The target is a DUF1641 domain-containing protein from Campylobacterales.

Target sequence: MSEKVEVLKTKEMQELEAKMTMLIQTGRIDNLIDLMAVISDNIEMTTQPMVEKMIGTVDNLATAGFITENAVRFAKRESANNPVPTLFGILKLMKDEETRKGLAFMLNLTKGIGKQL

Starting binder sequence: SNALKTKAIIAGHIFKLKLYSLFSNNDLTIEEIKNVIDEFLDRVPDEYKDIGEDFAKKLNEVLGGASDDEDELVSYIFAAAPLVEEYSAAVRAA

A model of the two together, with the target as the first chain:
């Protein structure tokens, strides 16, 4: 016979969880800012390790979003200024160290995702 | 006190995220960055205000000489990130 331990949640904790879930689901940067503010206003309702994990997660998501958007803007600008490259033109792009760094990162990310599947 | 320290650290993260928001919304200008720095100072608890003011001074010094050119202001965002880490470290050390 095993007992299940049920953690009782206060009304305040349930409301916080619902608010945080809504902000995460929309995914916009302004919602991530609001989420950081909610964490700041409710530090006392959770543990310090949990607060630190929440801060780090929100920061990582926002930073990834910024880097991605900046890279997309650069790519659009470069594609508009340069005609569609030939196969040899693509090989020339791969000689660039910054391009190889980005490609390697994307391949390692793909591998990391594959390990989760 | 841990709560106030954590709130001071979160203020630095909010500052960084607000810079990202300015970029995403096509509002990235020197004037808006200065407004975000002022908003950061308003969020810093009084107990850490001296550390926050030192950080804000550095943020404004790095901003000095920049124009409203997007590439220069994106470079500012990249330069500000390690300063946020230094601010957070200073708060933790206090």
């Amino acid at each position: 016979m095993s007992e299940k331990v049920e953690v009782l949640k206060t009304k305040e904790m349930q409301e916080l969880e619902a608010k945080m879930t809504m902000l995460i689901q929309t995914g916009r940067i302004d919602n991530l800012i609001d989420l950081m503010a909610v964490i700041s206003d409710n530090i006392e309702m959770t543990t310090q390790p949990m607060v630190e994990k929440m801060i780090g997660t929100v920061d990582n998501l926002a930073t990834a979003g910024f880097i991605t958007e900046n890279a997309v803007r650069f790519a659009k600008r470069e594609s508009a200024n340069n005609p569609v490259p030939t196969l040899f033109g693509i090989l020339k792009l791969m000689k660039d160290e910054e391009t190889r760094k980005g490609l390697a990162f994307m391949l390692n990310l793909t591998k990391g995702i594959g390990k989760q599947l | 006190s841990n709560a106030l320290k954590t709130k001071a650290i979160i203020a630095g993260h909010i500052f960084k995220l607000k810079l990202y928001s300015l970029f995403s919304n096509n509002d990235l200008t020197i004037e808006e960055i200065k407004n975000v720095i002022d908003e950061f100072l308003d969020r810093v608890p009084d107990e850490y205000k001296d550390i926050g003011e030192d950080f804000a001074k550095k943020l404004n010094e790095v901003l000095g000489g920049a124009s409203d050119d997007e590439d220069e202001l994106v470079s500012y965002i990249f330069a500000a990130a390690p300063l946020v880490e230094e601010y957070s470290a200073a708060v933790r050390a206090a």

All structures and binding effects described here come from computer prediction, not from experiments.

## Candidate 1

Problem: The starting binder is our template, the design to beat. What do A3L, K7S, L17W and Y20A do in its first helix?

Solution: The predicted effect is strongly negative. W17 reaches more of the target's nonpolar surface, including M36, I55 and V58, but A20 gives up tyrosine's hydrogen bond to target T63 and only grazes F66. That loss may matter, although four simultaneous substitutions obscure the cause.

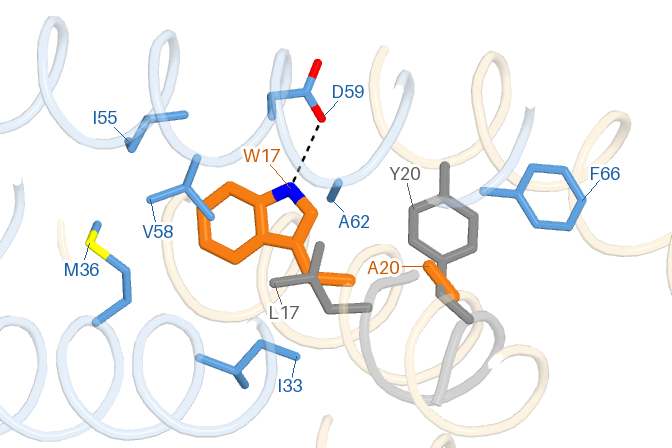
L17W and Y20A near target I33, M36, I55, A62 and F66, with old side chains gray, new ones orange and target residues blue. Only one of the repeated predictions is pictured each time, with dashes for its possible hydrogen bonds; the description keeps to bonds found in a majority of the models.

## Candidate 2

Problem: How does the binder take S21Y, in the same helix?

Solution: It is predicted to be harmless, with no clear gain. Serine hydrogen-bonds to target D30 and touches I29; tyrosine loses the bond but lies against I29, D30 and I33. Extra packing may offset the lost polar contact. The template keeps S21.

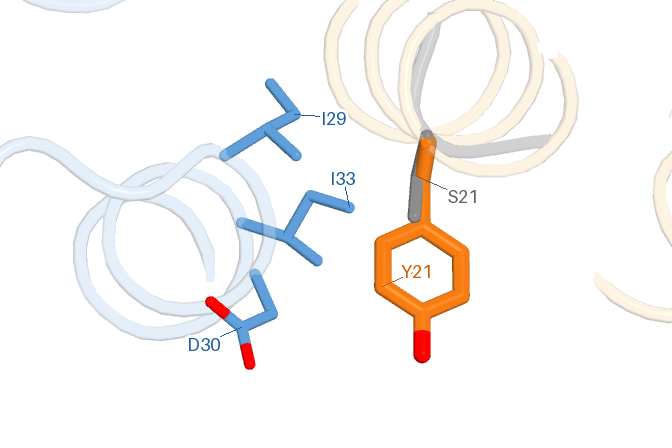
S21Y beside target I29, D30 and I33.

## Candidate 3

Problem: What follows from T6E, K7M and K16E in the first helix, plus N26D in the following loop?

Solution: Together they are predicted to be very harmful. Binder K16's salt bridge with target D59 becomes a like-charge pairing, while E6 loses threonine's hydrogen bond to target Q48 and sits near E52. D26 does pair with target R73, but repulsion elsewhere plausibly contributes to the decline.

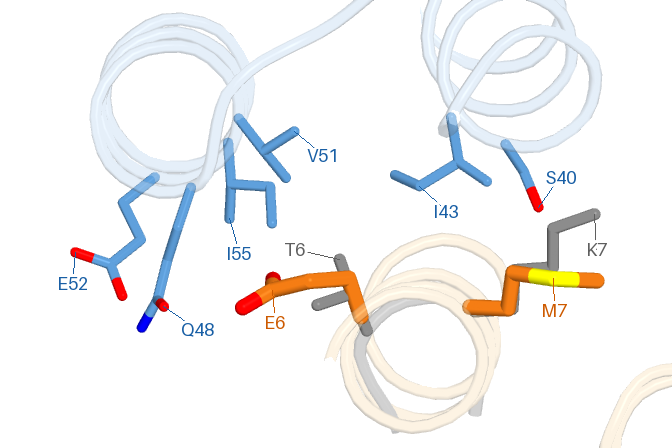
T6E and K7M near target I43, Q48, V51 and E52.

## Candidate 4

Problem: What if the binder's Y20 becomes arginine, Y20R?

Solution: The predicted effect is positive. Tyrosine's hydrogen bond to target T63 goes, but arginine still rests against I29 and F66, bonds to the backbone of A62 and forms a salt bridge with E69. A long nonpolar stem with a charged tip seems to suit this mixed surface. This becomes the template.

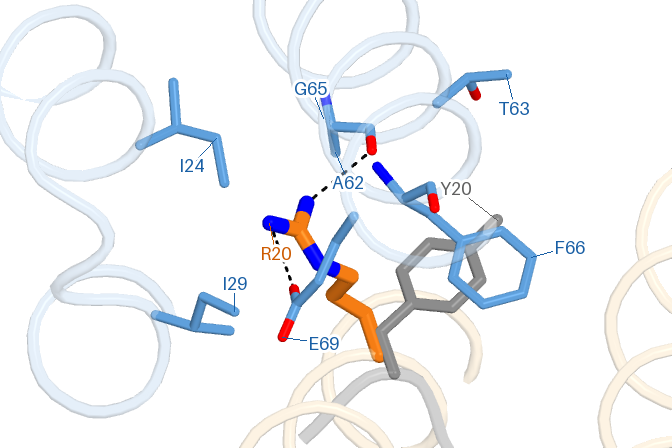
Y20R among target I29, A62, T63, F66 and E69.

## Candidate 5

Problem: Does A3N, near the binder's N-terminus, make a difference?

Solution: The substitution is predicted to be harmful, and is dropped. Both side chains touch target I43, but asparagine's polar amide gains no hydrogen bond, perhaps making it a poorer neighbor for isoleucine. Binder K7 also loses its bond to the backbone of target S40.

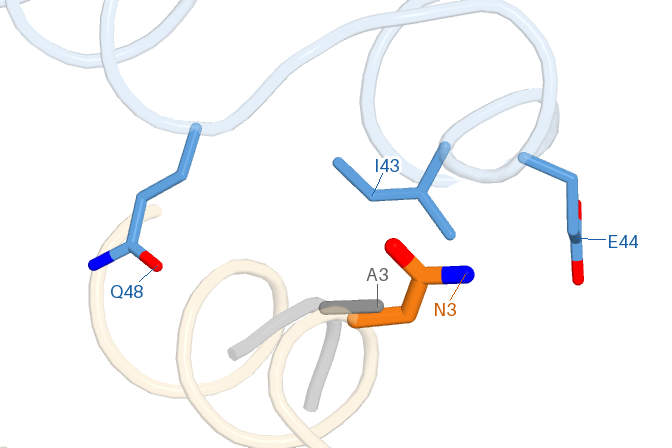
A3N near target I43, E44 and Q48.

## Candidate 6

Problem: What does F23L do, late in the binder's first helix?

Solution: Its predicted effect is strongly negative. The phenylalanine lies against target F66, E69, N70 and R73, its backbone hydrogen-bonded to R73. With leucine, the model cannot place the binder reliably. Hydrophobicity alone seems insufficient here; the broad, flat ring probably matters.

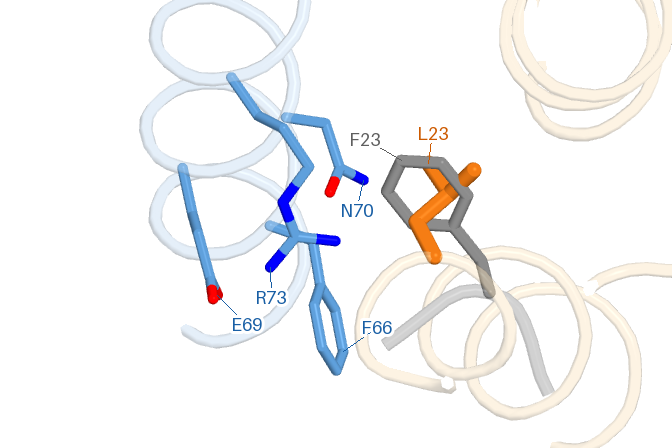
F23L beside target F66, E69, N70 and R73.

## Candidate 7

Problem: How do N2K, S21A, F23L and E70K fare as a set?

Solution: They are predicted to be very harmful, leaving the binding mode uncertain. Alanine cannot keep serine's hydrogen bond to target D30, and E70K reverses a charge that paired with target R73 and R77. Still, F23L does similar damage alone, so the others cannot be judged.

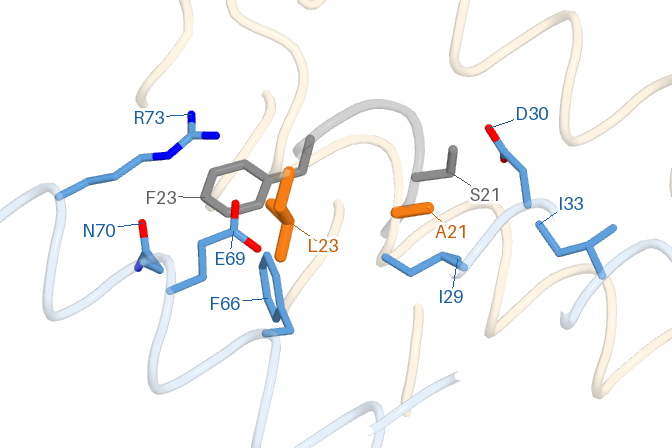
F23L and S21A laid onto the template's pose, near target D30, F66 and R73.

## Candidate 8

Problem: What comes of A3I, K7R and R20Y, with R92Q in the binder's fourth helix?

Solution: The predicted effect is negative. R7 adds contacts with target D41, but Y20 trades the salt bridge with target E69 for its old bond to T63, and Q92 loses a salt bridge with target E52. Undoing the helpful Y20R is a likely contributor.

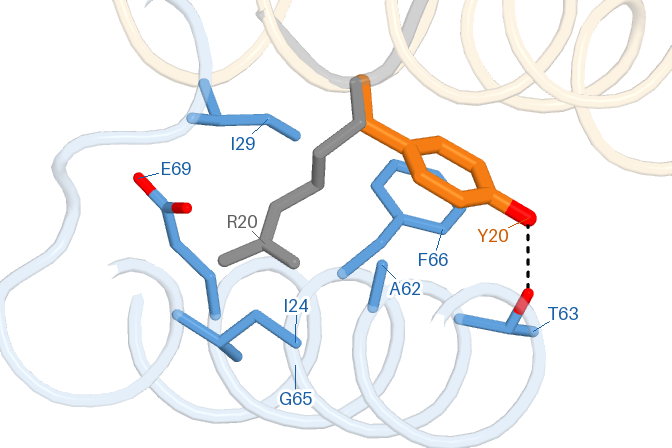
R20Y among target A62, T63, F66 and E69.

## Candidate 9

Problem: What happens with N26D alone, in the binder's loop?

Solution: This one is predicted to be very harmful. Asparagine hydrogen-bonds to target R73, and aspartate could form a salt bridge there, as in candidate 3. Yet no dependable placement emerges, and the contacts do not explain why.

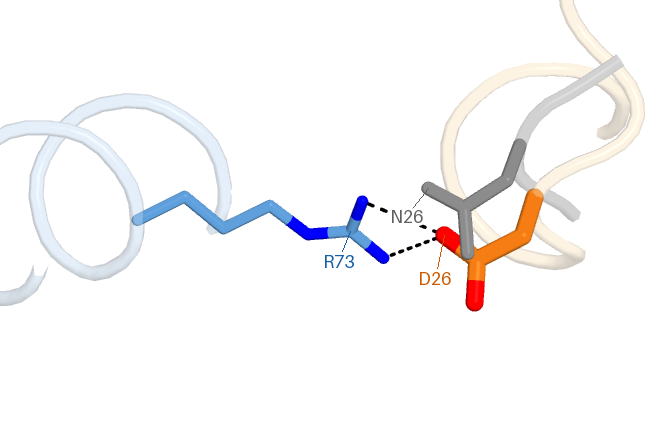
N26D next to target R73.

## Candidate 10

Problem: How does the binder respond to F23K?

Solution: The predicted effect is strongly negative, with no trustworthy arrangement of the complex. Lysine might reach target E69, but it removes the ring against target F66 and brings positive charge near R73. As with leucine, the missing ring is a plausible cause.

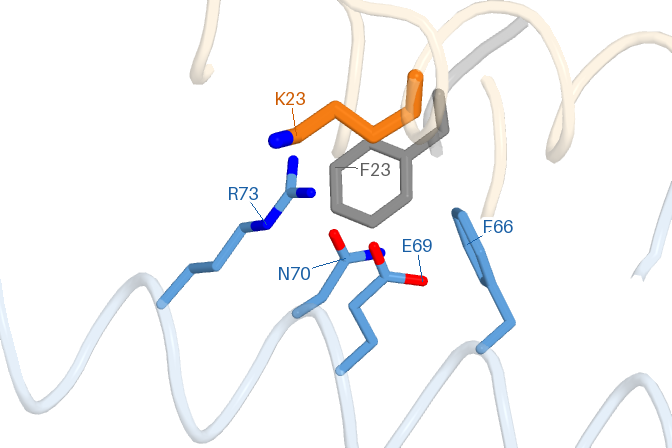
F23K beside target F66, E69, N70 and R73.

## Candidate 11

Problem: What about I9V and K18R in the first helix, with E85L and R92E in the fourth?

Solution: The combination is predicted to be very harmful. R18 touches target I33 as lysine did, while V9, L85 and E92 make no lasting target contact. A like-charge pairing with target D59 disappears, but so do the salt bridge with E52 and backbone bonds to S40 and A62. No single culprit stands out.

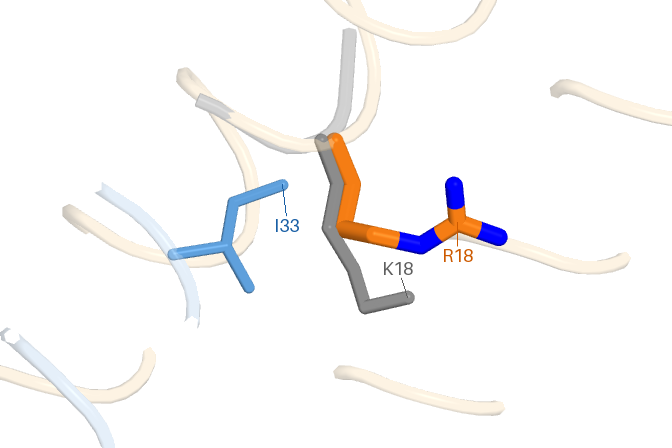
K18R next to target I33.

## Candidate 12

Problem: What does a ring at binder position 7, K7F, bring?

Solution: A strongly negative predicted effect. Lysine leans on target I43 and hydrogen-bonds to the backbone of S40. Phenylalanine's side chain cannot donate that bond and may be too bulky, which could explain why the model finds no convincing fit.

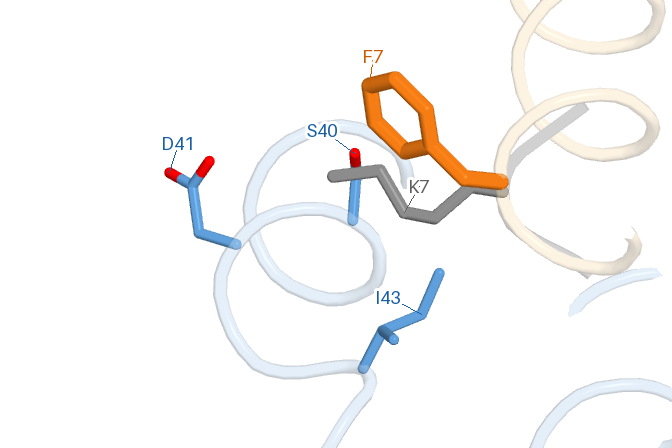
K7F near target S40, D41 and I43.

## Candidate 13

Problem: How do four conservative substitutions, I14V, R20K, S21Q and E70D, play out?

Solution: They are predicted to be harmful. V14 still touches target M36, and Q21 still bonds to target D30. However, K20 loses arginine's links to target E69 and the A62 backbone, and the shorter D70 loses the salt bridges with target R73 and R77. Keeping a charge may not suffice when reach changes.

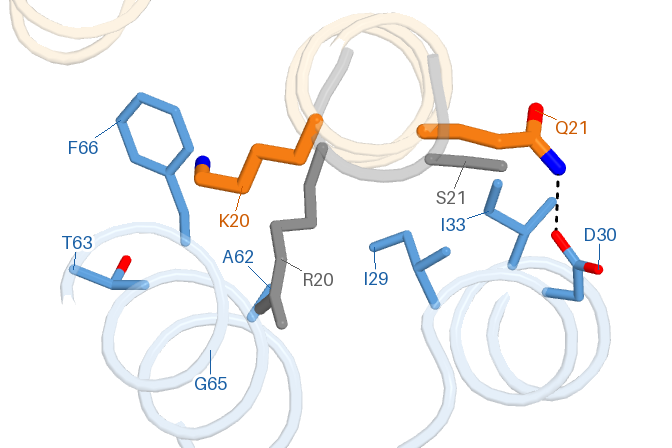
R20K and S21Q near target I29, D30, A62 and F66.

## Candidate 14

Problem: What results from N26L in the loop, with V74G, E85Q and R92H in the fourth helix?

Solution: The predicted effect is strongly negative, and the binder's position is unresolved. Leucine cannot keep asparagine's hydrogen bond to target R73, and R92H removes the arginine paired with target E52. V74 only brushes the target, but glycine could weaken the binder's own helix. Any of these may contribute.

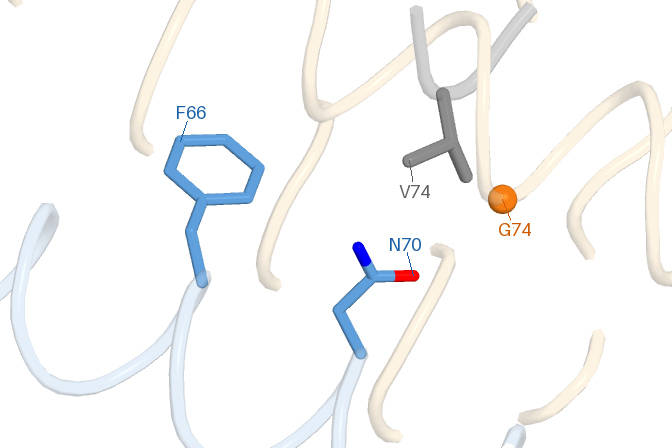
V74G near target F66 and N70.

## Candidate 15

Problem: Where do H13F, F23Y, S24R and R92E take the binder?

Solution: The set is predicted to be helpful and becomes the template. F13 extends histidine's contacts with target I55 and D59 to nonpolar M36 and V58. Y23 keeps the ring contacts and adds a hydrogen bond to target N70. R24 turns serine's hydrogen bond with target E69 into a salt bridge, and reaches I29 and the G27 backbone.

These gains apparently outweigh E92 facing target E52 with like charge, and R20 now packing only against F66. No substitution can be credited individually.

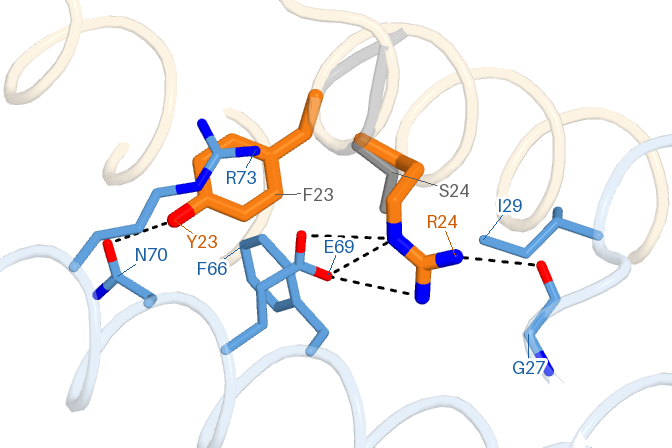
F23Y and S24R among target G27, I29, F66, E69, N70 and R73.

## Candidate 16

Problem: What is the effect of R20Y, Y23N, N26Y and E70S?

Solution: They are predicted to be very harmful, and no reliable complex forms in the model. The binder loses its ring at 23, along with N26 and E70, both partners of target R73. This fits the earlier results at 23 and 26, without separating their roles.

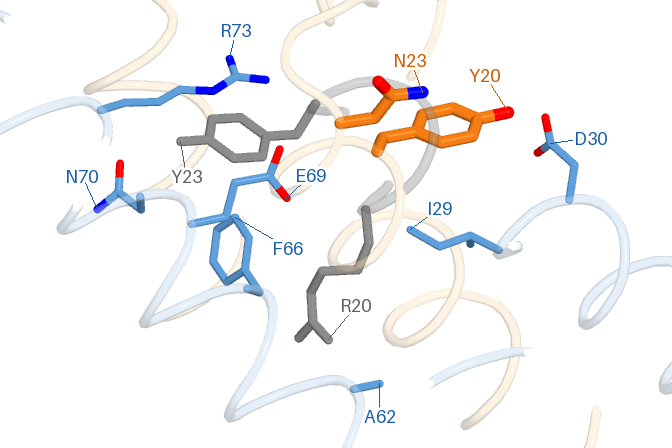
Y23N and R20Y laid onto the template's pose, near target F66, E69, N70 and R73.

## Candidate 17

Problem: How does the template handle F13H, Y23F, R24F and E92K?

Solution: The predicted effect is strongly negative. H13 packs only against target I55, and F23 loses the bond to target N70. F24 packs against target I29 and F66 but forfeits the E69 salt bridge and the G27 bond. Relieving the like-charge pairing at binder position 92 does not appear to compensate.

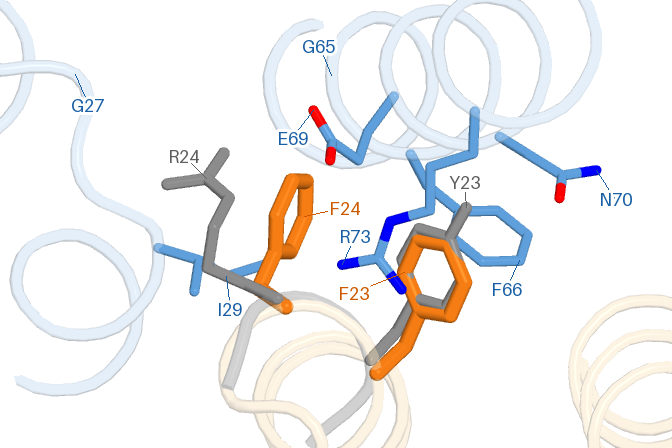
Y23F and R24F among target G27, I29, F66, E69 and N70.

## What this target wants

Candidate 15 is the best design overall, carrying H13F, Y20R, F23Y, S24R and R92E. It is predicted to bind far better than the starting design, with a confidently modelled interface.

Final binder sequence: SNALKTKAIIAGFIFKLKLRSLYRNNDLTIEEIKNVIDEFLDRVPDEYKDIGEDFAKKLNEVLGGASDDEDELVSYIFAAAPLVEEYSAAVEAA

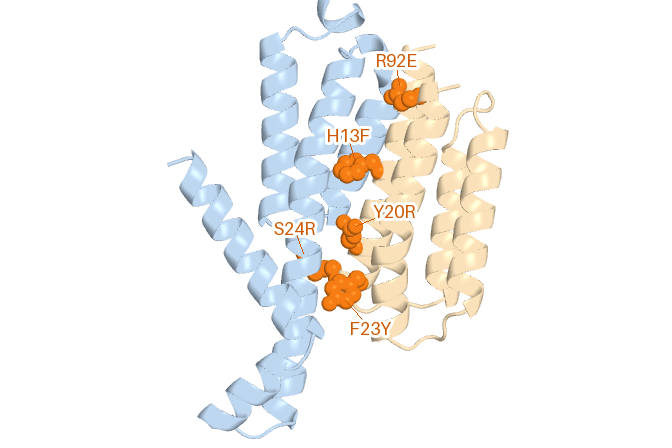
The whole final complex, with the target pale blue, the binder pale orange and side chains that differ from the start as orange spheres.

The predictions favor a first helix that lays nonpolar side chains, binder I10, F13, I14 and L17, along target L32, I33, M36, V51, I55 and V58. Target F66 is covered by binder R20, I77, F78 and an aromatic ring at 23, either phenylalanine or tyrosine.

Around this core, they favor arginine at binder position 20, lysine at 7 for the target's S40 backbone, and asparagine at 26 for target R73. The best design also pairs binder K16 and R24 with target D59 and E69, and binder E70 and D71 with target R73 and R77, though none of these pairs is tested alone. Position 21 accepts serine or tyrosine.

The clearest things to avoid, according to the predictions, are losing the ring at 23, K7F, N26D and, less severely, A3N. Reversing or shortening the charged residues at 16 and 70 also looks risky, but that evidence comes only from combined substitutions.